The target was the plasmid maintenance system killer protein from Levilactobacillus.

Target sequence: MQVEFEQRQLEKSFKSLSTLTRRFGRRAANNLGKRIKELEVADNLSQISHVPPPRLHALTGNRRGYFAVMVTANMRLVFSGLNHEGEKSLVKSEITAVLVKEVVDYHD

Starting nanobody, numbered sequentially along the chain like the target: QVQLVESGGGLVQAGDSLRLSCAASGRGSGLYHTGWFRQALGKEREFVAVILRIVGRTYYTDSVKGRFTISRDNAKNTVYLQMNSLKPEDTAVYYCARAGGFALRHLEDEEKYDYWGQGTQVTVSS

Predicted structure:
């Protein structure tokens, strides 16, 4: 799938493993790289696993309309899905592009 | 299934402007980044500019910043390269290309682009 970033500063962090590591630490950077690669090679969002490691899930509350995948126990990659016309979709099999909103880090 | 056709090349004088077009045709023109590359005689093909498909963010090689502008018309499925203040060093064959999969970390890497046009010659005389 096509993967783009809402914010330029986040996009810059993903340009290399070293920039990603500086921002998020080594373990999170390696896992972020894996999650992005999985999204890149998938044809649509229905091909992303609902079980670990990614544990794809739809978000609720103030993040309603977004999906997330696991990065670490306390960290998520949050994104919206787009269909082939560039329109927002919640139907995983229609989603052929993703727009990354943020990486969310929770405390233990 | 995507075919790319460049047009608008030609012979111009230094300081002139020129607009290149990249028209895409064929089925399955899904979400792609569209880029311009150029190859001067005896040199490697080099990145010029790219426009991201979803957010429309643009990137340029340093030597063209402030002079070249990449834009698009989604209704015509066409991407443009407006080239202002042309220099003899801009003389090259210009290619448009699309990343058929994903190339965001490698926007400047020609190996990540799956579809290429045939190229259009731009010659800038002093």
């Amino acid at each position: 799938m096509q993967v783009e970033f809402e914010q330029r500063q986040l996009e810059k962090s993903f340009k290399s493993l070293s920039t990603l590591t500086r921002r998020f630490g080594r373990r999170a950077a390696n896992n972020l790289g894996k999650r992005i690669k999985e999204l890149e090679v998938a044809d649509n969002l229905s091909q992303i696993s609902h079980v670990p490691p990614p544990r794809l899930h739809a978000l609720t509350g103030n993040r309603r309309g977004y999906f997330a995948v696991m990065v670490t126990a306390n960290m998520r990659l949050v994104f919206s899905g787009l269909n082939h016309e560039g329109e927002k979709s919640l139907v995983k099999s229609e989603i052929t592009a993703v727009l990354v909103k943020e990486v969310v880090d929770y405390h233990d | 299934q995507v075919q790319l056709v460049e047009s608008g090349g030609g012979l111009v004088q230094a300081g002139d402007s020129l607009r290149l077009s990249c028209a895409a045709s064929g089925r399955g023109s899904g979400l792609y980044h569209t880029g311009w590359f150029r190859q001067a005689l005896g040199k490697e093909r080099e990145f010029v500019a790219v426009i991201l498909r979803i957010v429309g963010r643009t990137y340029y090689t340093d030597s063209v910043k402030g002079r070249f502008t990449i834009s698009r018309d989604n209704a015509k499925n066409t991407v443009y390269l407006q080239m202002n203040s042309l220099k003899p060093e801009d003389t090259a064959v210009y290619y448009c290309a699309r990343a058929g999969g994903f190339a965001l970390r490698h926007l400047e890497d020609e190996e990540k682009y799956d579809y290429w046009g045939q190229g259009t010659q731009v010659t800038v005389s002093s």

All structures and effects on binding described here were computed, and none has been checked by experiment.

## Round 1: G28->T

The first mutation, G28->T, fell in the nanobody's CDR1, at a glycine that made no lasting contact with the target. The variant ranked about level with the starting design, which remained the baseline. Threonine did not reach the target either, so the added side chain probably had nothing to gain or disturb.

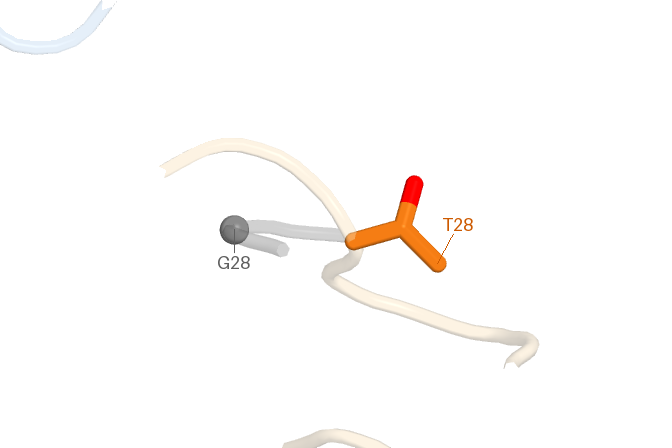
G28->T with the old binder laid onto the new pose, the old residue in gray and the new in orange; target residues, blue in these close-ups, are too distant to appear. These views use one predicted model apiece and draw its polar contacts as dashes; some don't hold up in repeat predictions, and the text doesn't count them.

## Round 2: Y59->E and R105->Y

Y59->E replaced a CDR2 tyrosine that lay against the target's helical E11 and hydrogen-bonded to it. R105->Y replaced a CDR3 arginine that formed a salt bridge with target E40. The pair ranked far worse and was dropped. No reliable binding pose emerged, so there were no new contacts to inspect. A carboxylate beside E11 would be expected to repel it, and tyrosine cannot form a salt bridge, but the two effects could not be separated.

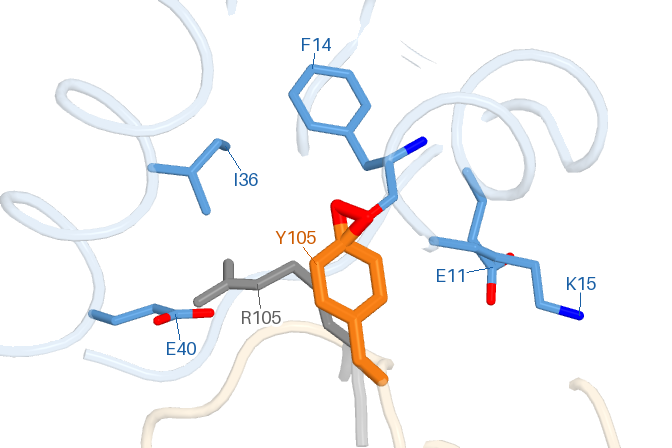
R105->Y, shown with target residues E11, F14, K15, I36 and E40.

## Round 3: F102->K

In CDR3, F102->K put a lysine where phenylalanine only brushed target M1, Q2, V3 and E40. The ranking hardly moved, and the baseline kept F102. Lysine grazed Q2 and V3 and made no salt bridge with E40. In this loop arrangement, neither side chain seemed engaged enough to matter.

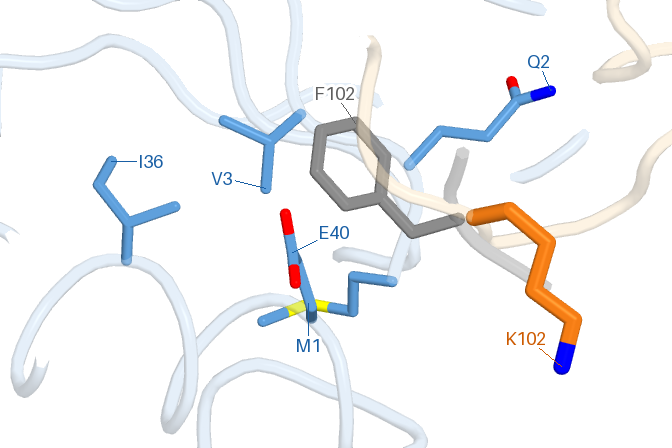
F102->K, with target M1, Q2, V3, I36 and E40.

## Round 4: A103->I and L107->I

A103->I and L107->I changed two CDR3 residues, neither in regular contact with the target. This design ranked better and became the baseline.

The isoleucines also stayed clear of the target, but the contacts around them shifted. The backbone of binder G101 gained a hydrogen bond to target Q2, and binder F102 settled against target F5 and I36. Meanwhile Y59 lost its packing against target E11, and R105 its salt bridge to target E40. Isoleucine's beta branch restricts the backbone, so one or both mutations may have favored a loop shape that buried F102 among hydrophobic side chains.

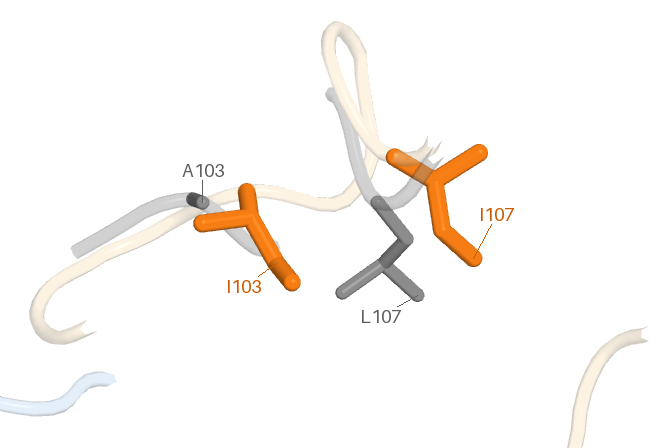
A103->I and L107->I, with no target residue near enough to draw.

## Round 5: G101->A

G101->A added a methyl group to the CDR3 glycine whose backbone bonded to target Q2. It ranked worse and was not kept. Alanine lost that bond and had no stable contact of its own. Elsewhere, binder L31 shifted from target G86 to H84, and R105 came off target S16. The loop probably needed glycine's small size or conformational freedom to approach the target's N-terminal strand.

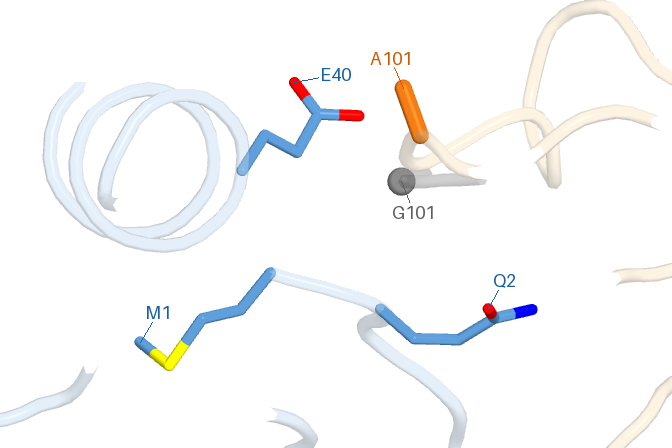
G101->A, with target M1, Q2 and E40.

## Round 6: G56->D, A99->P and L104->I

G56->D altered a CDR2 glycine that skimmed target E4. In CDR3, A99->P replaced an alanine in slight contact with target Q2, and L104->I a leucine resting against target F5 and E11. Together they ranked worse, leaving the baseline unchanged.

D56 and P99 made no consistent contact, while I104 kept E11 and exchanged F5 for K15. Binder I103 reached target I36, but G101 lost its bond to Q2 and F102 withdrew from target V3 and F5. Proline or the branched isoleucine may have distorted CDR3, and aspartate near E4 may have been repelled; no single cause was isolated.

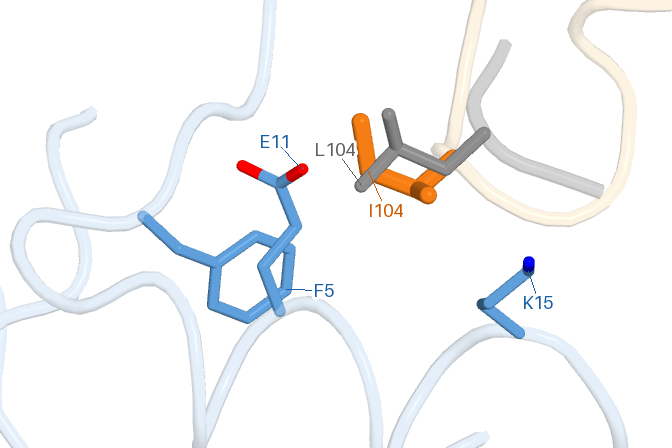
L104->I, with target F5, E11 and K15.

## Round 7: L31->I, L52->W and Y59->F

L31->I changed a CDR1 leucine lying against target G86. L52->W enlarged a CDR2 residue that just reached target E4 and E11, and Y59->F removed the hydroxyl from the tyrosine bonded to E11. The combination ranked far worse and was discarded. The model could not place this nanobody with confidence. Losing the hydroxyl and crowding the interface with tryptophan were both plausible causes, and a contribution from I31 could not be excluded.

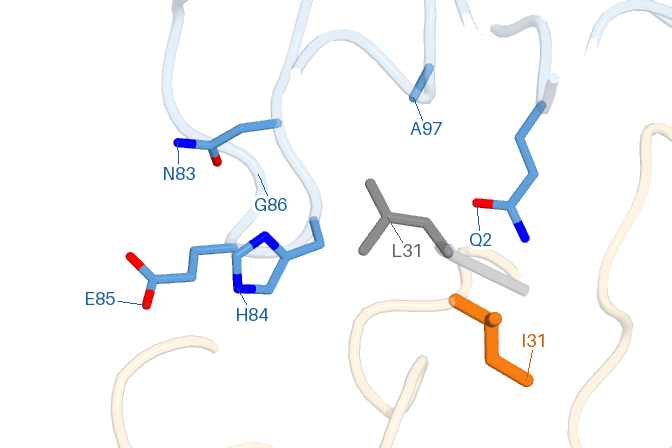
L31->I, with target Q2, N83, H84, E85, G86 and A97.

## Round 8: V55->I and R105->K

V55->I lengthened a CDR2 residue whose backbone bonded to target E4. R105->K replaced an arginine that now bonded to the backbone of target F14 and lay along K15 and S16. The result ranked worse than the baseline and was set aside.

I55 kept the backbone bond and added packing against target E4 and L99, and binder L52 also closed on E4. However, K105 only grazed K15, and G101 lost its bond to Q2. The CDR3 losses apparently outweighed the CDR2 gains, perhaps because lysine lacks arginine's reach and broad, flat tip.

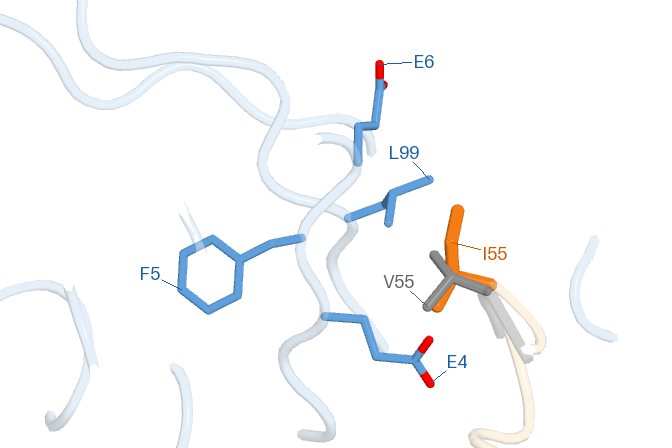
V55->I, with target E4, F5, E6 and L99.

## Round 9: Y59->I

Y59->I exchanged the tyrosine hydrogen-bonded to target E11 for a shorter, aliphatic residue. On its own it ranked far worse, and Y59 stayed. Again the pose was too uncertain to read. Glutamate, phenylalanine and isoleucine had now all appeared here in designs with that result, and all lack the phenolic hydroxyl. This suggested that donating a hydrogen bond to E11 mattered, although only the isoleucine was tested alone.

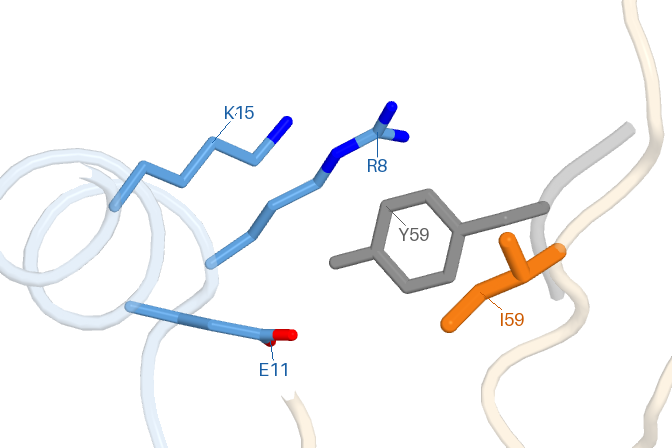
Y59->I, with target R8, E11 and K15.

## Round 10: R57->Y

R57->Y replaced a CDR2 arginine that formed a salt bridge with target E11 and bonded to the backbone of F5 and E6. It also lay against E11 and the like-charged R8. With tyrosine the design ranked far worse, and the arginine was retained. No dependable pose was found. A guanidinium group can serve a carboxylate and backbone carbonyls at once, which a neutral hydroxyl cannot, and that benefit probably exceeded any repulsion from R8.

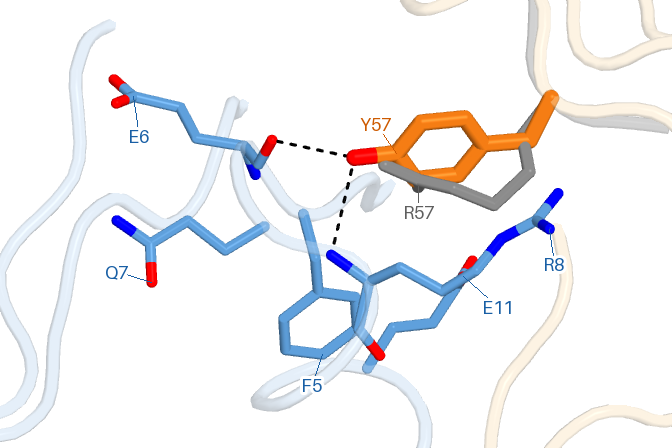
R57->Y, with target F5, E6, Q7, R8 and E11.

## Round 11: L31->N, R53->W and R105->W

L31->N replaced the leucine against target G86, and R53->W a CDR2 arginine that bonded to target E4 through its backbone. R105->W replaced the arginine along target F14, K15 and S16. The three together ranked better and were carried forward as the baseline.

N31 bonded through its backbone to target Q2 and also to the backbone of H84. W53 kept the E4 bond and covered target Q2, G86 and A97. W105 preserved the arginine's contacts and extended to target L17, consistent with an indole offering both an NH donor and a broad nonpolar face. Binder L104 gained target F14, while H33 lost its packing against Q2. Any of the three mutations could have contributed.

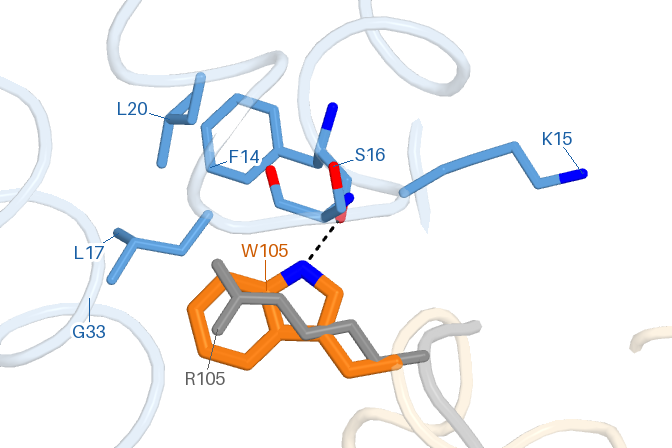
R105->W, with target F14, K15, S16, L17, L20 and G33.

## Round 12: N31->G and W53->Y

N31->G removed the side chain from the residue bonded to target Q2 and H84, and W53->Y shrank the ring covering target Q2, G86 and A97. There was no clear difference in rank, so N31 and W53 stayed. The backbone bonds to Q2 and E4 survived, while the H84 bond and the ring packing disappeared. Those side-chain contacts therefore seemed dispensable, which hinted, without proving it, that W105 had supplied much of the previous gain.

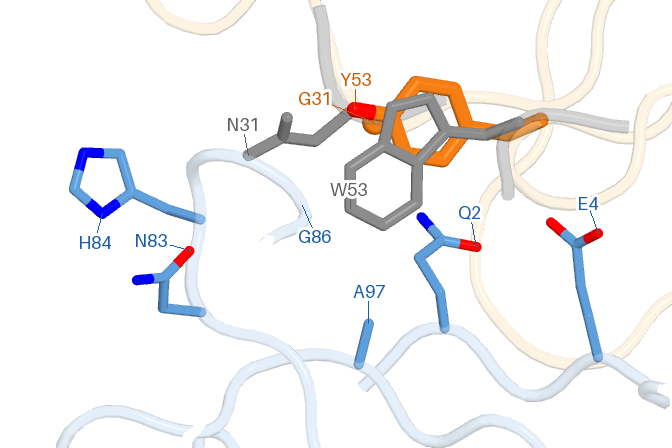
W53->Y and N31->G, with target Q2, E4, N83, H84, G86 and A97.

## Round 13: I103->L

I103->L moved the branch point of a CDR3 side chain that had no persistent target contact. It ranked essentially the same, and the baseline kept isoleucine. Leucine also remained off the target. Binder R57 gained a bond to the backbone of target E6, and K112 lost a salt bridge with target E40. Beta branching at 103 was apparently unnecessary, so any role in shaping the loop more likely came from bulk.

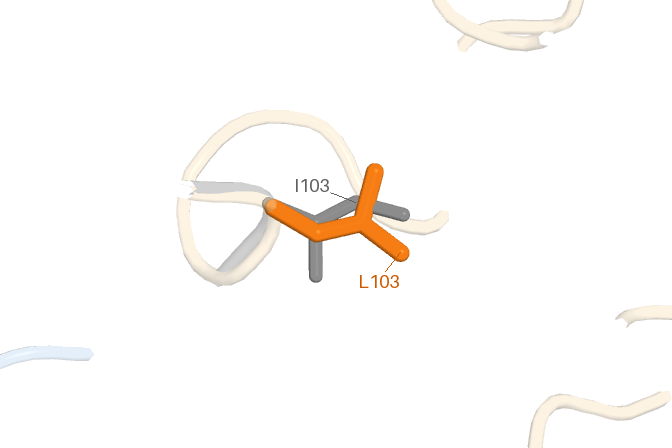
I103->L, with no target residue within drawing distance.

## Round 14: G101->A

G101->A was tried on the current baseline, where the glycine's backbone bonded to target Q2 and to the backbone of V3. This time it ranked far worse, and glycine stayed.

Alanine lost both bonds and merely brushed Q2. Binder F102 and W105 lost their contacts with target F14, and K112 its bridge to E40. New contacts from binder H33 and A99 to Q2, and from R57 to E6, did not compensate. The larger penalty than in round 5 may have reflected a more closely fitted loop with more to lose.

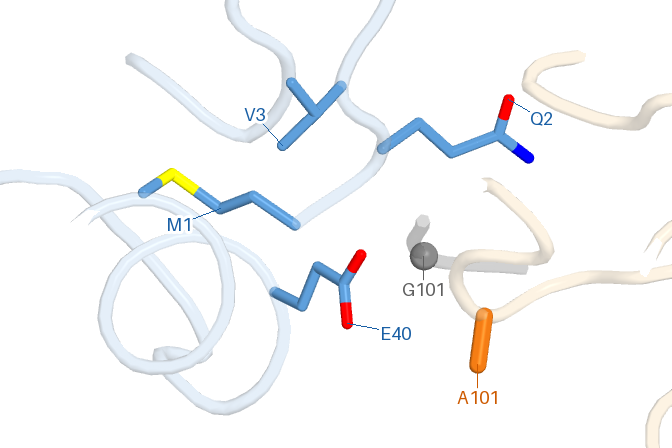
G101->A, with target M1, Q2, V3 and E40.

## Round 15: G100->K

Next door, G100->K gave a long, charged side chain to a glycine that lightly touched target Q2 and E40. The mutant ranked better and took over as the baseline. K100 lay against Q2, and binder L104 gained contact with target K15. No salt bridge to E40 appeared, so the gain more likely came from packing by the lysine's aliphatic stem, or from a less flexible loop, than from charge pairing.

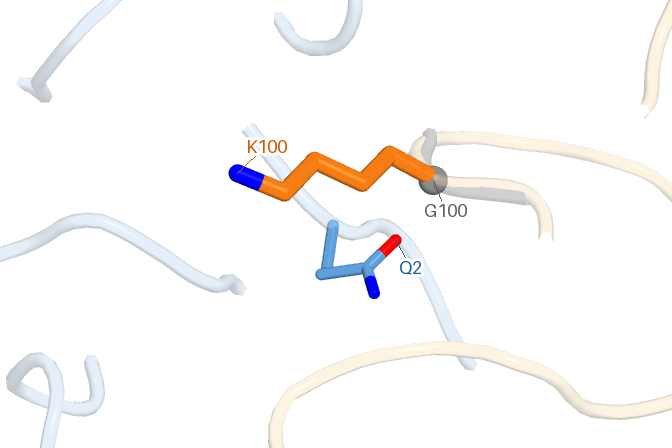
G100->K, with target Q2.

## Round 16: F102->S

F102->S removed a ring now nestled among target V3, F5, F14 and I36, at a residue whose backbone bonded to target E40. Serine ranked far worse and was rejected.

S102 touched and hydrogen-bonded to E40 but left the hydrophobic patch uncovered. Among other shifts, binder G101 lost its backbone pairing with V3, and Y59 came off target K15. Lysine had been tolerated here in round 3, when the ring was scarcely engaged. Once CDR3 had rearranged, F102 appeared to have become an anchor.

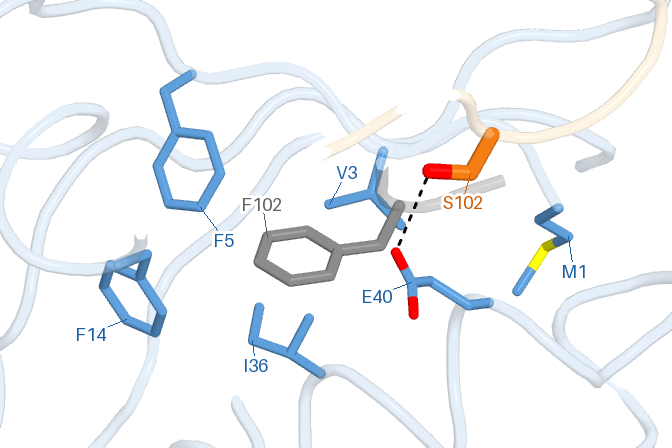
F102->S, with target M1, V3, F5, F14, I36 and E40.

## Round 17: I103->L, W105->F and H106->S

I103->L and H106->S changed CDR3 residues with no sustained target contact. W105->F replaced the tryptophan bonded to the backbone of target F14 and lying across K15, S16 and L17. This set ranked far worse, and the baseline stood.

F105 kept K15 and S16 but lost L17 and the hydrogen bond, while L103 and S106 stayed off the target. Binder G101 lost its pairing with V3, and Y59 and L104 left K15. Since I103->L had been neutral earlier, the missing indole was a likely cause, though H106 might have supported the loop.

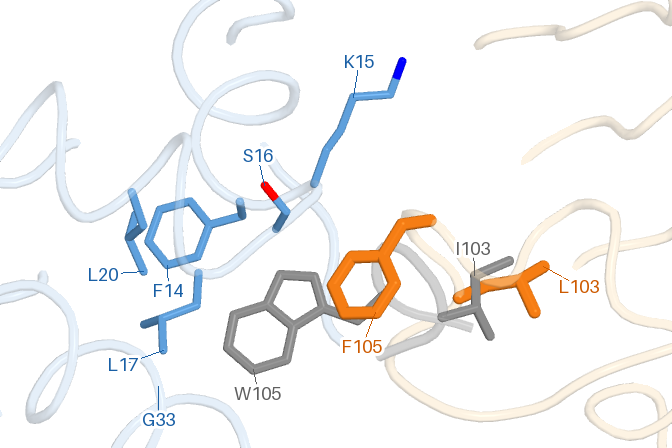
W105->F and I103->L, with target F14, K15, S16, L17, L20 and G33.

## Round 18: H33->N, W105->S and K112->Y

H33->N replaced a CDR1 histidine that bonded to target Q2 and leaned on E4. W105->S removed the indole spanning target F14 to L17, and K112->Y the CDR3 salt bridge to target E40. The design ranked worse and was not adopted.

N33 kept only the Q2 bond, S105 just grazed K15, and Y112 found no regular partner. Binder N31 and K100 also lost contacts with Q2, and Y59 with K15. The penalty could have come from any of these losses, and the contacts did not explain why it was milder than in round 17.

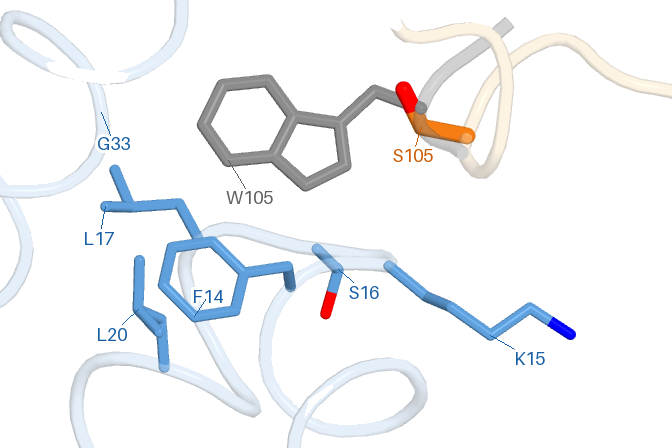
W105->S, with target F14, K15, S16, L17, L20 and G33.

## What the target wants

The best design was the round 15 baseline, carrying L31->N, R53->W, G100->K, A103->I, R105->W and L107->I. It ranked far better than the start, with a confidently predicted interface.

Final sequence: QVQLVESGGGLVQAGDSLRLSCAASGRGSGNYHTGWFRQALGKEREFVAVILWIVGRTYYTDSVKGRFTISRDNAKNTVYLQMNSLKPEDTAVYYCARAKGFILWHIEDEEKYDYWGQGTQVTVSS

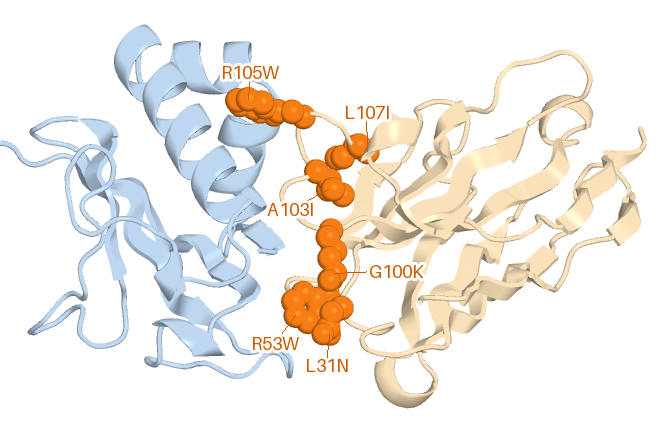
The whole final complex, with the target in pale blue, the binder in pale orange and the side chains that differ from the start as orange spheres.

The predictions favored a binder that gripped the target's N-terminal strand largely through backbone hydrogen bonds, from binder positions 53 to 55 onto E4 and from G101 onto Q2 and V3. Position 101 needed glycine, whereas 100 did better with a lysine lying against Q2. Target E11 called for a cationic arginine at binder position 57 and a hydroxyl-bearing tyrosine at 59.

In CDR3, the models favored a phenylalanine at 102 to cover target V3, F5, F14 and I36, with L104 packed alongside. Position 105 seemed to suit a long, flat hydrogen-bond donor such as tryptophan, though it was never mutated alone. Binder positions 28, 31, 53 and 103 tolerated some variation. The changes to avoid were adding a side chain at 101, removing the partners of E11, putting a small polar residue at 102 once its ring was seated and, less certainly, giving up the donor at 105.